# A minibinder against a MarR family regulator

The binder covers a largely hydrophobic helical surface, and the loop beside it, on a MarR family transcriptional regulator from Gammaproteobacteria. All structures and binding effects here are computed, not measured.

Target: MVAIRQITRGIDLYSKKMSKDFGLTSPQLMLMRTIQRDNHVTIRQLSEKTNMSQATATIILDRLEARGRVVRIRNQQDKRKVHALLTESGQQMLAQEPSILQPGFLEQFQALEIWEQNLILSSLQRLSSMMNTQD

Starting binder, 84 residues: SRESDIRLLAVMFLLYELNLLVVADIEALAEFMYERYSLEETVALMRRAYREFIPDTPETRETLEAFIAAVQRQWREVERRAAQ

The predicted pose of the binder on its target:
């Protein structure tokens, strides 16, 4: 339970910093990271991957596009399919994000005993399975 | 050790999949691996970590390729700084 609280606190502190420094809300950042990660995502895929309604995702995309962070492009083979891409400005903004992981995290993991490494790995495997049931 | 590095890469994949890594975190991973391996070896270890610890689905394969590409992009930045 302490580990989940620490991870949640880290994300919350990061989100507050990004809102203060760049004027981006947590949902806006989540959408931008998803677009960067999953090239050519549709609005439906974005809503599913970020666990928000398509209406909410559309509103956020409208705001990001108005700010020049995102563009929407129609599929040439099926013009009803619209997908999102980051602009160069959007890519540069994500590149300026401060690290979420604590400094020295990689070295600290390597210093753990094998059973501790396996405990962390097994816990993440289980959490990933529980959170990615939509596939 | 190599086995410990493979476990680390699997952990980093899972954090990436959960959308808990930003570019700066991926750069840190690339720098960590750069000091220990070539890029080809790093990609091979990333694929091995995936094979050993991650369920093989179309979605996780897509995520793996995106993660490898992200590490490759940061690798070029790490190389440039190391040459200075």
């Amino acid at each position: 339970m302490v580990a989940i609280r620490q991870i949640t606190r880290g994300i919350d502190l990061y989100s507050k910093k990004m809102s203060k420094d760049f004027g981006l809300t947590s949902p806006q950042l989540m959408l931008m990271r998803t677009i960067q990660r999953d090239n050519h995502v549709t609005i439906r895929q974005l809503s599913e991957k970020t666990n928000m309604s398509q209406a909410t995702a559309t509103i956020i995309l409208d705001r990001l596009e108005a700010r020049g962070r995102v563009v929407r492009i129609r599929n040439q083979q099926d013009k009803r399919k619209v997908h999102a891409l980051l602009t160069e400005s959007g890519q540069q903004m994500l590149a300026q994000e401060p690290s979420i992981l604590q400094p020295g995290f990689l070295e600290q993991f390597q210093a753990l005993e094998i059973w501790e490494q396996n405990l962390i790995l097994s816990s993440l495997q289980r959490l990933s399975s529980m959170m990615n049931t939509q596939d | 050790s190599r086995e410990s590095d493979i476990r680390l890469l699997a952990v980093m994949f899972l954090l990436y999949e959960l959308n808990l890594l930003v570019v700066a975190d991926i750069e840190a991973l690339a720098e960590f691996m750069y000091e220990r391996y070539s890029l080809e070896e790093t990609v091979a270890l990333m694929r091995r970590a995936y094979r050993e610890f991650i369920p093989d689905t179309p979605e996780t394969r897509e995520t793996l390729e995106a993660f490898i590409a992200a590490v490759q992009r940061q690798w070029r930045e790490v190389e440039r700084r190391a040459a200075q």

Binder helix 1 lies across target L106, F109, L121 and L124. The following loop and helix 2 meet the target's E97–L101 loop, while helix 4 approaches its R37 and D38. Each round modifies the incumbent, the best design so far.

## Helix 1 and its surroundings

Round 1 makes L14Y/D25F. Binder L14 rests against target L124 and Q125; D25, in helix 2, hydrogen-bonds to target S99 and the backbone of I100 and L101. The pair is predicted to weaken binding. Both rings find packing partners, but F25 forfeits those hydrogen bonds, a likely cost.

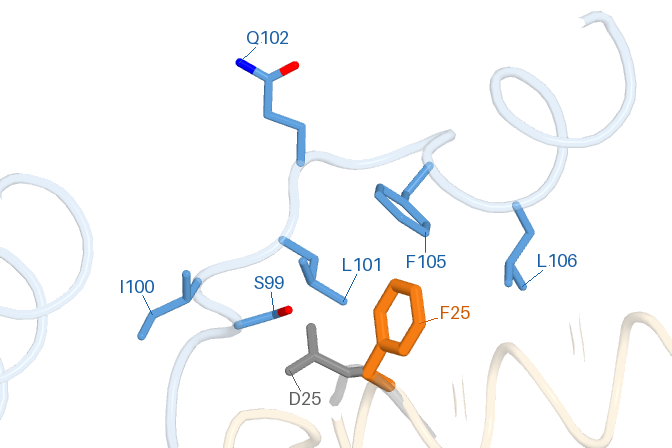
D25F beside target S99, L101 and F105, with the old side chain gray, the new orange and target residues blue. Here and below, any dashes link polar atoms that lie close in one sampled model; the discussion ignores those that don't recur across predictions.

Round 2 tries S4L/L18M/D25V. Besides the aspartate, this replaces S4, hydrogen-bonded to target Q110 and Q117, and L18, against target M131. Predicted affinity is far lower. No reliable pose emerges, so lost hydrogen bonding is only a suspected cause.

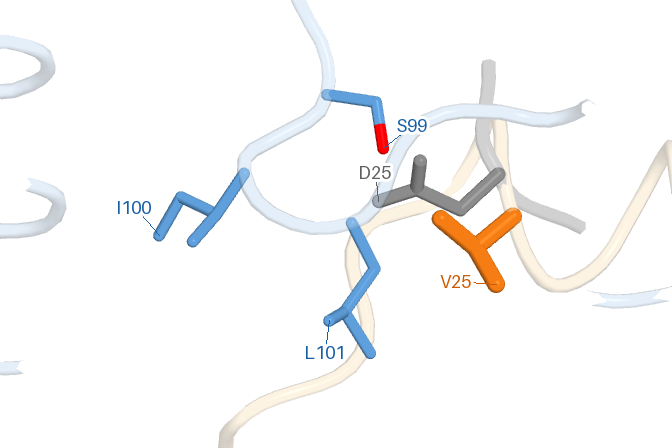
D25V with target S99, I100 and L101.

Round 3 brings L8M/L20I/V23I/F53H. Binder L8 touches target L106, F109 and Q110; L20 grazes target I11 and I100; V23 meets target A95; F53 contacts target L121 and Q125. The set is predicted to be tolerated, without gain, and is not kept. Packing shifts modestly, and H53 retains the backbone hydrogen bond to Q125.

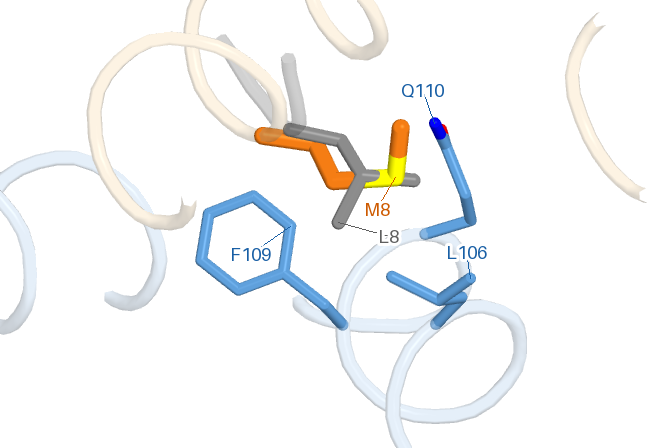
L8M with target L106, F109 and Q110.

Round 4, L8M/L15M, repeats the position 8 substitution and replaces a leucine touching target L124. Predicted affinity is essentially unchanged, and the incumbent stays. Binder M15 makes only glancing contact, perhaps offset by L29 reaching target L106.

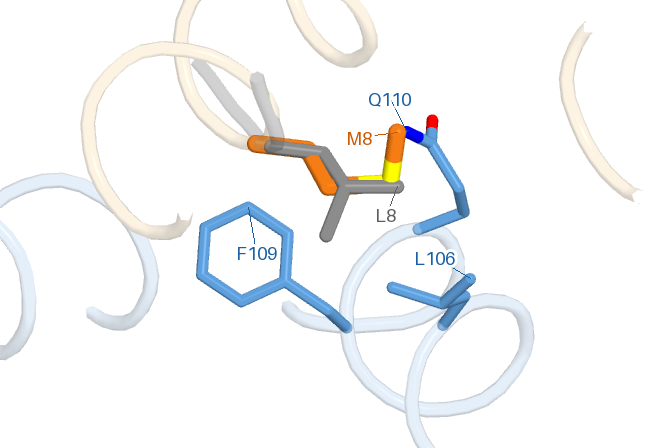
L8M near target L106, F109 and Q110.

Round 5 tests S4Y/Y16M/F53L, where the old residues contact target Q110 and Q117, R37, and L121 and Q125, respectively. It is predicted to bind worse. Binder Y4 trades its hydrogen bonds for contact with target I114, and M16 and R7 lose bonds to target R37 and Q117. These polar losses may outweigh the new packing.

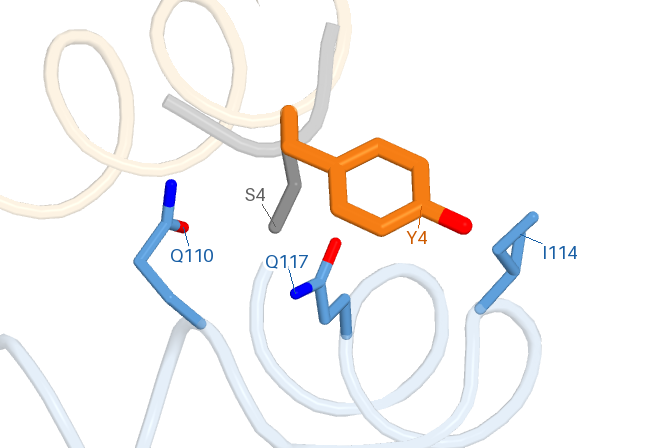
S4Y with target Q110, I114 and Q117.

Round 6, A10V/A66M, enlarges alanines that touch target L121 and, faintly, R37. Predicted affinity is lower. Binder M66 now leans on R37, but V11 and L15 lose target L121 and L124, respectively, suggesting that helix 1 sits less snugly.

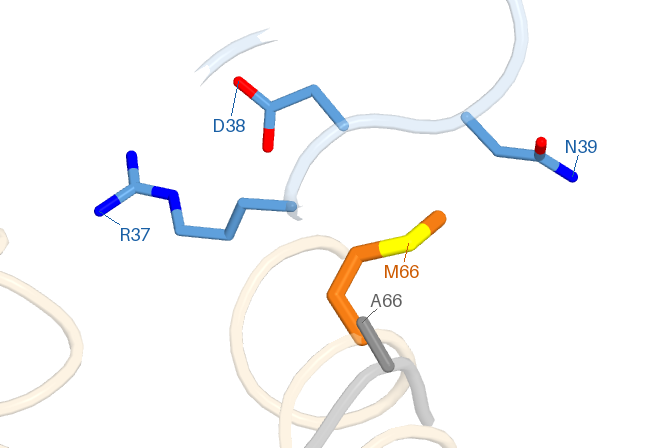
A66M with target R37, D38 and N39.

Round 7 combines L15W/L21Q/F53L/A66V, at positions facing target L124, L101, L121 and R37, in that order. It is predicted to be severely damaging, and the complex cannot be placed with confidence. Crowding by tryptophan, or polar glutamine against a hydrophobic patch, could be responsible.

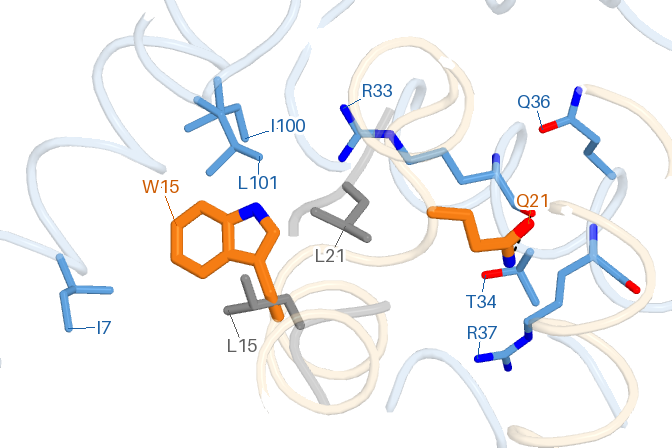
L15W/L21Q near target I7, R33, I100 and L101.

Round 8 makes L8Q/A10L, changing the leucine beside target L106 and F109 and the alanine on target L121. The design is predicted to bind worse. Those contacts persist, but binder M12 and L21 leave target L101. Since methionine is tolerated at position 8, glutamine's polarity may matter, as may extra bulk at position 10.

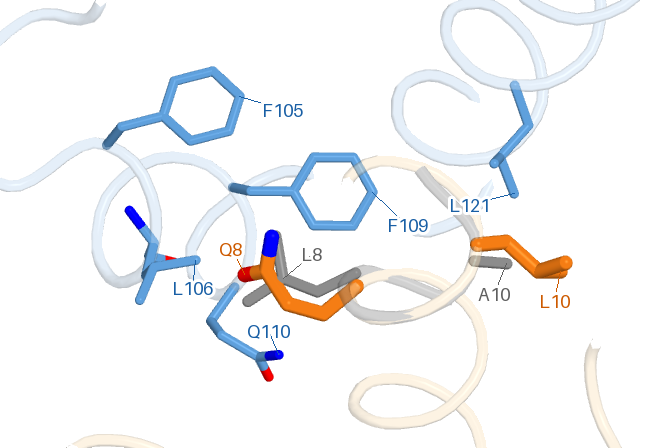
L8Q/A10L with target L106, F109 and L121.

## The target's loops and nearby polar residues

Round 9 tries D5A/V22Q/F32L. Binder D5 hydrogen-bonds to target Q110, loop residue V22 touches target E97 and I100, and F32 covers target L106, E107 and Q110. The substitutions are predicted to weaken binding. A5 loses the hydrogen bond, Q22 keeps only E97 and L32 only L106; any of these losses could contribute.

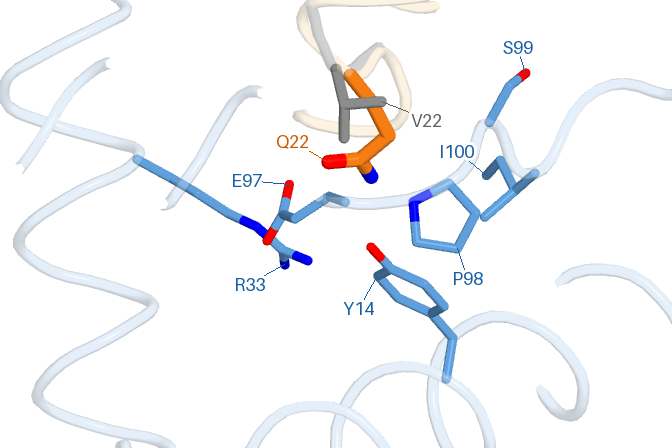
V22Q with target Y14 and the E97–I100 stretch.

Round 10 introduces E17R/V23K/A24V/A66R. Binder E17 hydrogen-bonds to target S128, V23 and A24 touch target A95 and S99, and A66 grazes target R37. The set is predicted to strengthen binding and becomes the incumbent. R17 keeps S128, reaches target N132 and bonds through its backbone to R37. R66 meets target D38, K23 brushes target E97, and V24 stays on S99. The binder loop also gains backbone hydrogen bonds to target R33. Positive charge plausibly suits these acidic neighbours, though no substitution is isolated.

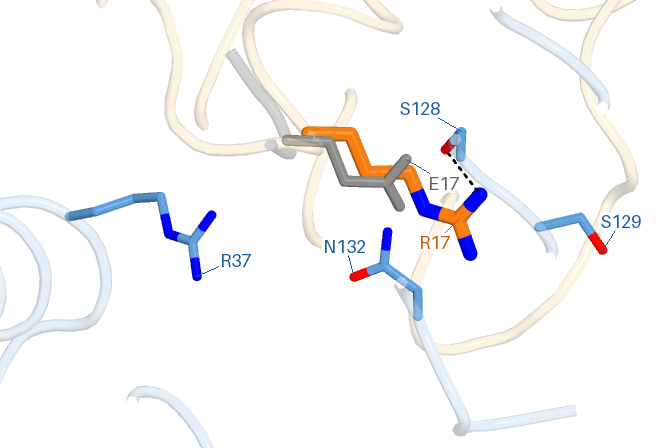
E17R with target R37, S128 and N132.

Round 11 makes V22S/A44S. In the incumbent, V22 touches target Y14, E97 and I100, while A44, in helix 3, has no lasting target contact. Predicted affinity is higher, and both substitutions carry forward. S22 hydrogen-bonds to the backbone of target P98, and binder K23, V24 and D25 engage that loop more closely. S44 stays uninvolved, making the small hydroxyl side chain at position 22 the likelier cause.

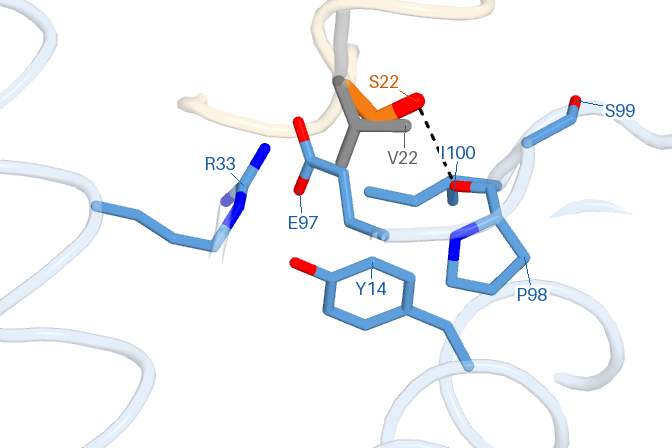
V22S with target E97, P98 and I100.

Round 12 tests R17K/N19Q/D25N/E59L. Binder R17 contacts target R37, S128 and N132; N19 bonds to target R33; D25 holds target S99–L101; E59 sits near the like-charged target D135. The design is predicted to bind far worse. K17 keeps only S128, Q19 and L59 disengage, and N25 merely brushes L101. Aspartate's charged carboxylate probably accepts backbone hydrogen bonds better than asparagine's amide, although the other losses may share the blame.

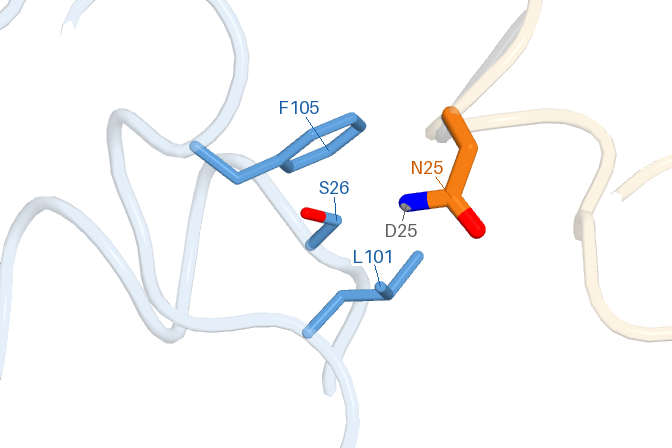
D25N near target L101 and F105, with the old binder overlaid on the new pose.

## The central helix and the rim

Round 13 pairs L14Y/L20M, replacing leucines on target L124 and Q125, and on target I11. Predicted affinity is much lower. The tyrosine adds target L121 and S128 and the methionine adds target I7, but binder L15 and L18 lose target L124 and M131. The ring may disturb helix 1's fit, consistent with round 1.

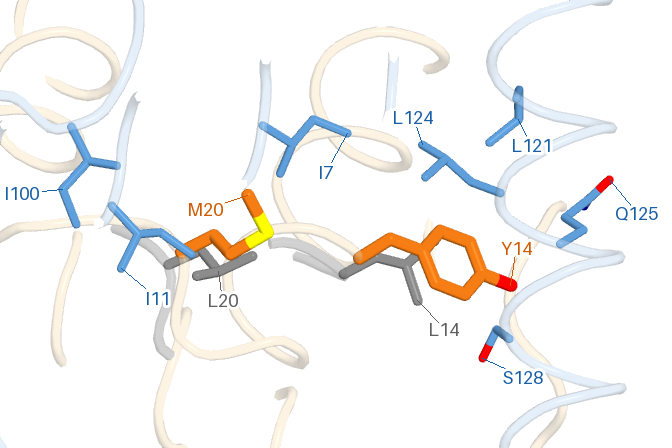
L14Y/L20M with target I7, I11, L124 and S128.

Round 14 makes D5M/L29M/R66M. Binder D5 bonds to target Q110, L29 grazes target L106, and R66 forms a salt bridge with target D38. The set is predicted to weaken binding greatly. M5 and M29 hardly reach their partners, and M66 lies against target R37 and D38 without a charge to pair. The lost polar interactions are the probable cost.

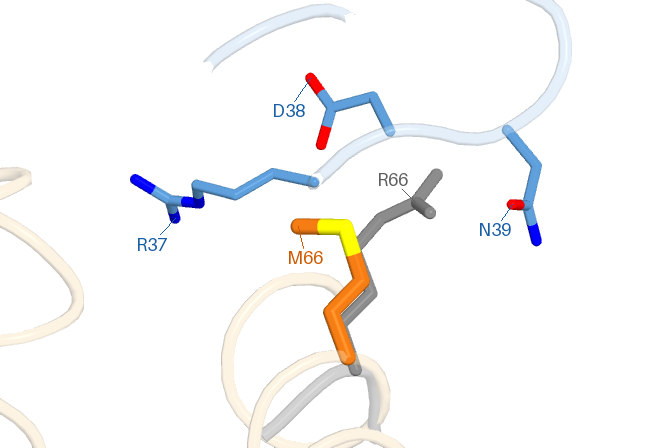
R66M with target R37, D38 and N39.

Round 15 tries S4L/D5S/S22W/D25W. Binder S4 and D5 bond to target Q110, S4 also to target Q117, and S22 and D25 to the target's loop backbone. The combination is predicted to be highly damaging. Without a trustworthy pose, contacts cannot explain this, but tryptophans seem too large for the loop sites.

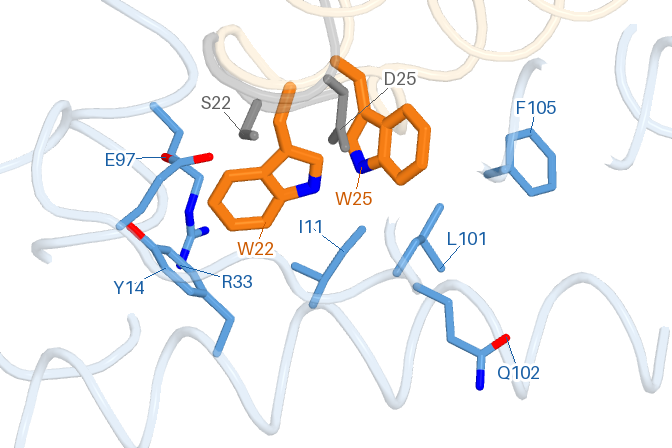
S22W/D25W near target Y14, E97, L101 and F105.

Round 16 brings E35R/R48A/Q74R, in helices 2, 3 and 4, where none of the old residues steadily contacts the target. It is predicted to be advantageous and is kept. R35 forms a salt bridge with target E107, while A48 and R74 remain off the interface. Binder K23 also pairs with target E97 and hydrogen-bonds to target Q36 and the L94 backbone. The charge reversal is the most direct explanation, though it is not tested alone.

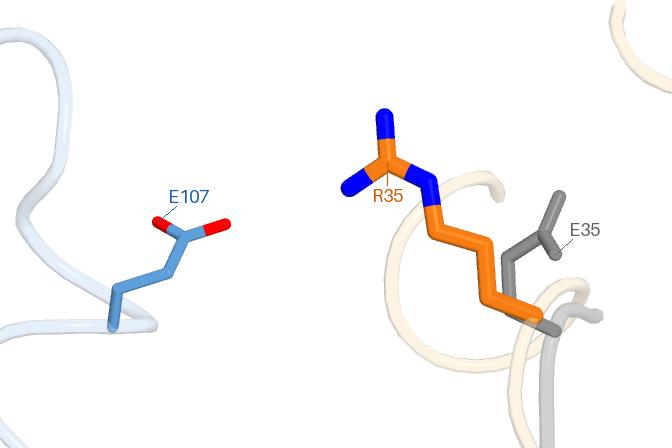
E35R with target E107.

## The whole interface

The best design carries E17R/V22S/V23K/A24V/E35R/A44S/R48A/A66R/Q74R from rounds 10, 11 and 16. It is predicted to bind far better than the start, with a confidently modelled interface.

Final binder: SRESDIRLLAVMFLLYRLNLLSKVDIEALAEFMYRRYSLEETVSLMRAAYREFIPDTPETRETLERFIAAVQRRWREVERRAAQ

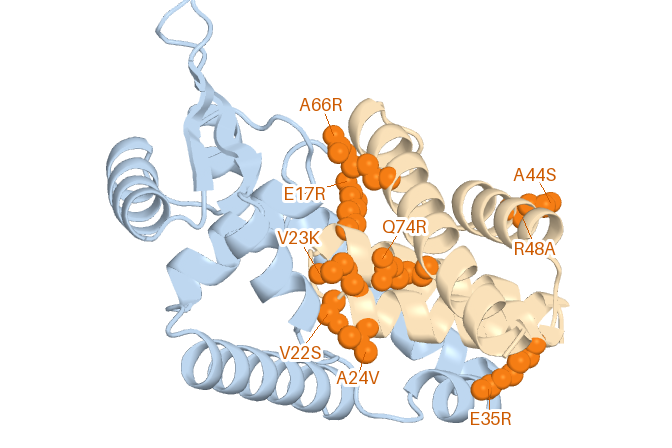
The final complex, target pale blue and binder pale orange, with side chains that differ from the start as orange spheres.

The predictions favor a hydrophobic centre, with binder L8, V11, M12, L14, L15, L18 and F32 covering target L101, L106, F109, L121, L124 and M131. Methionine is tolerated at positions 8 and 15. Around this centre they favor short hydrogen-bonding side chains: S22 and D25 against the target's loop backbone, and S4 and D5 by target Q110. At the rim they favor positive charge, with binder R17, K23, R35 and R66 facing target D135, E97, E107 and D38, respectively.

Because substitutions come in groups, advice on single positions is inferred. With that caveat, the predictions argue against replacing binder D25, even with asparagine, placing large aromatics at positions 14, 15 or 22, and trading the rim's hydrogen bonds and salt bridges for hydrophobic bulk.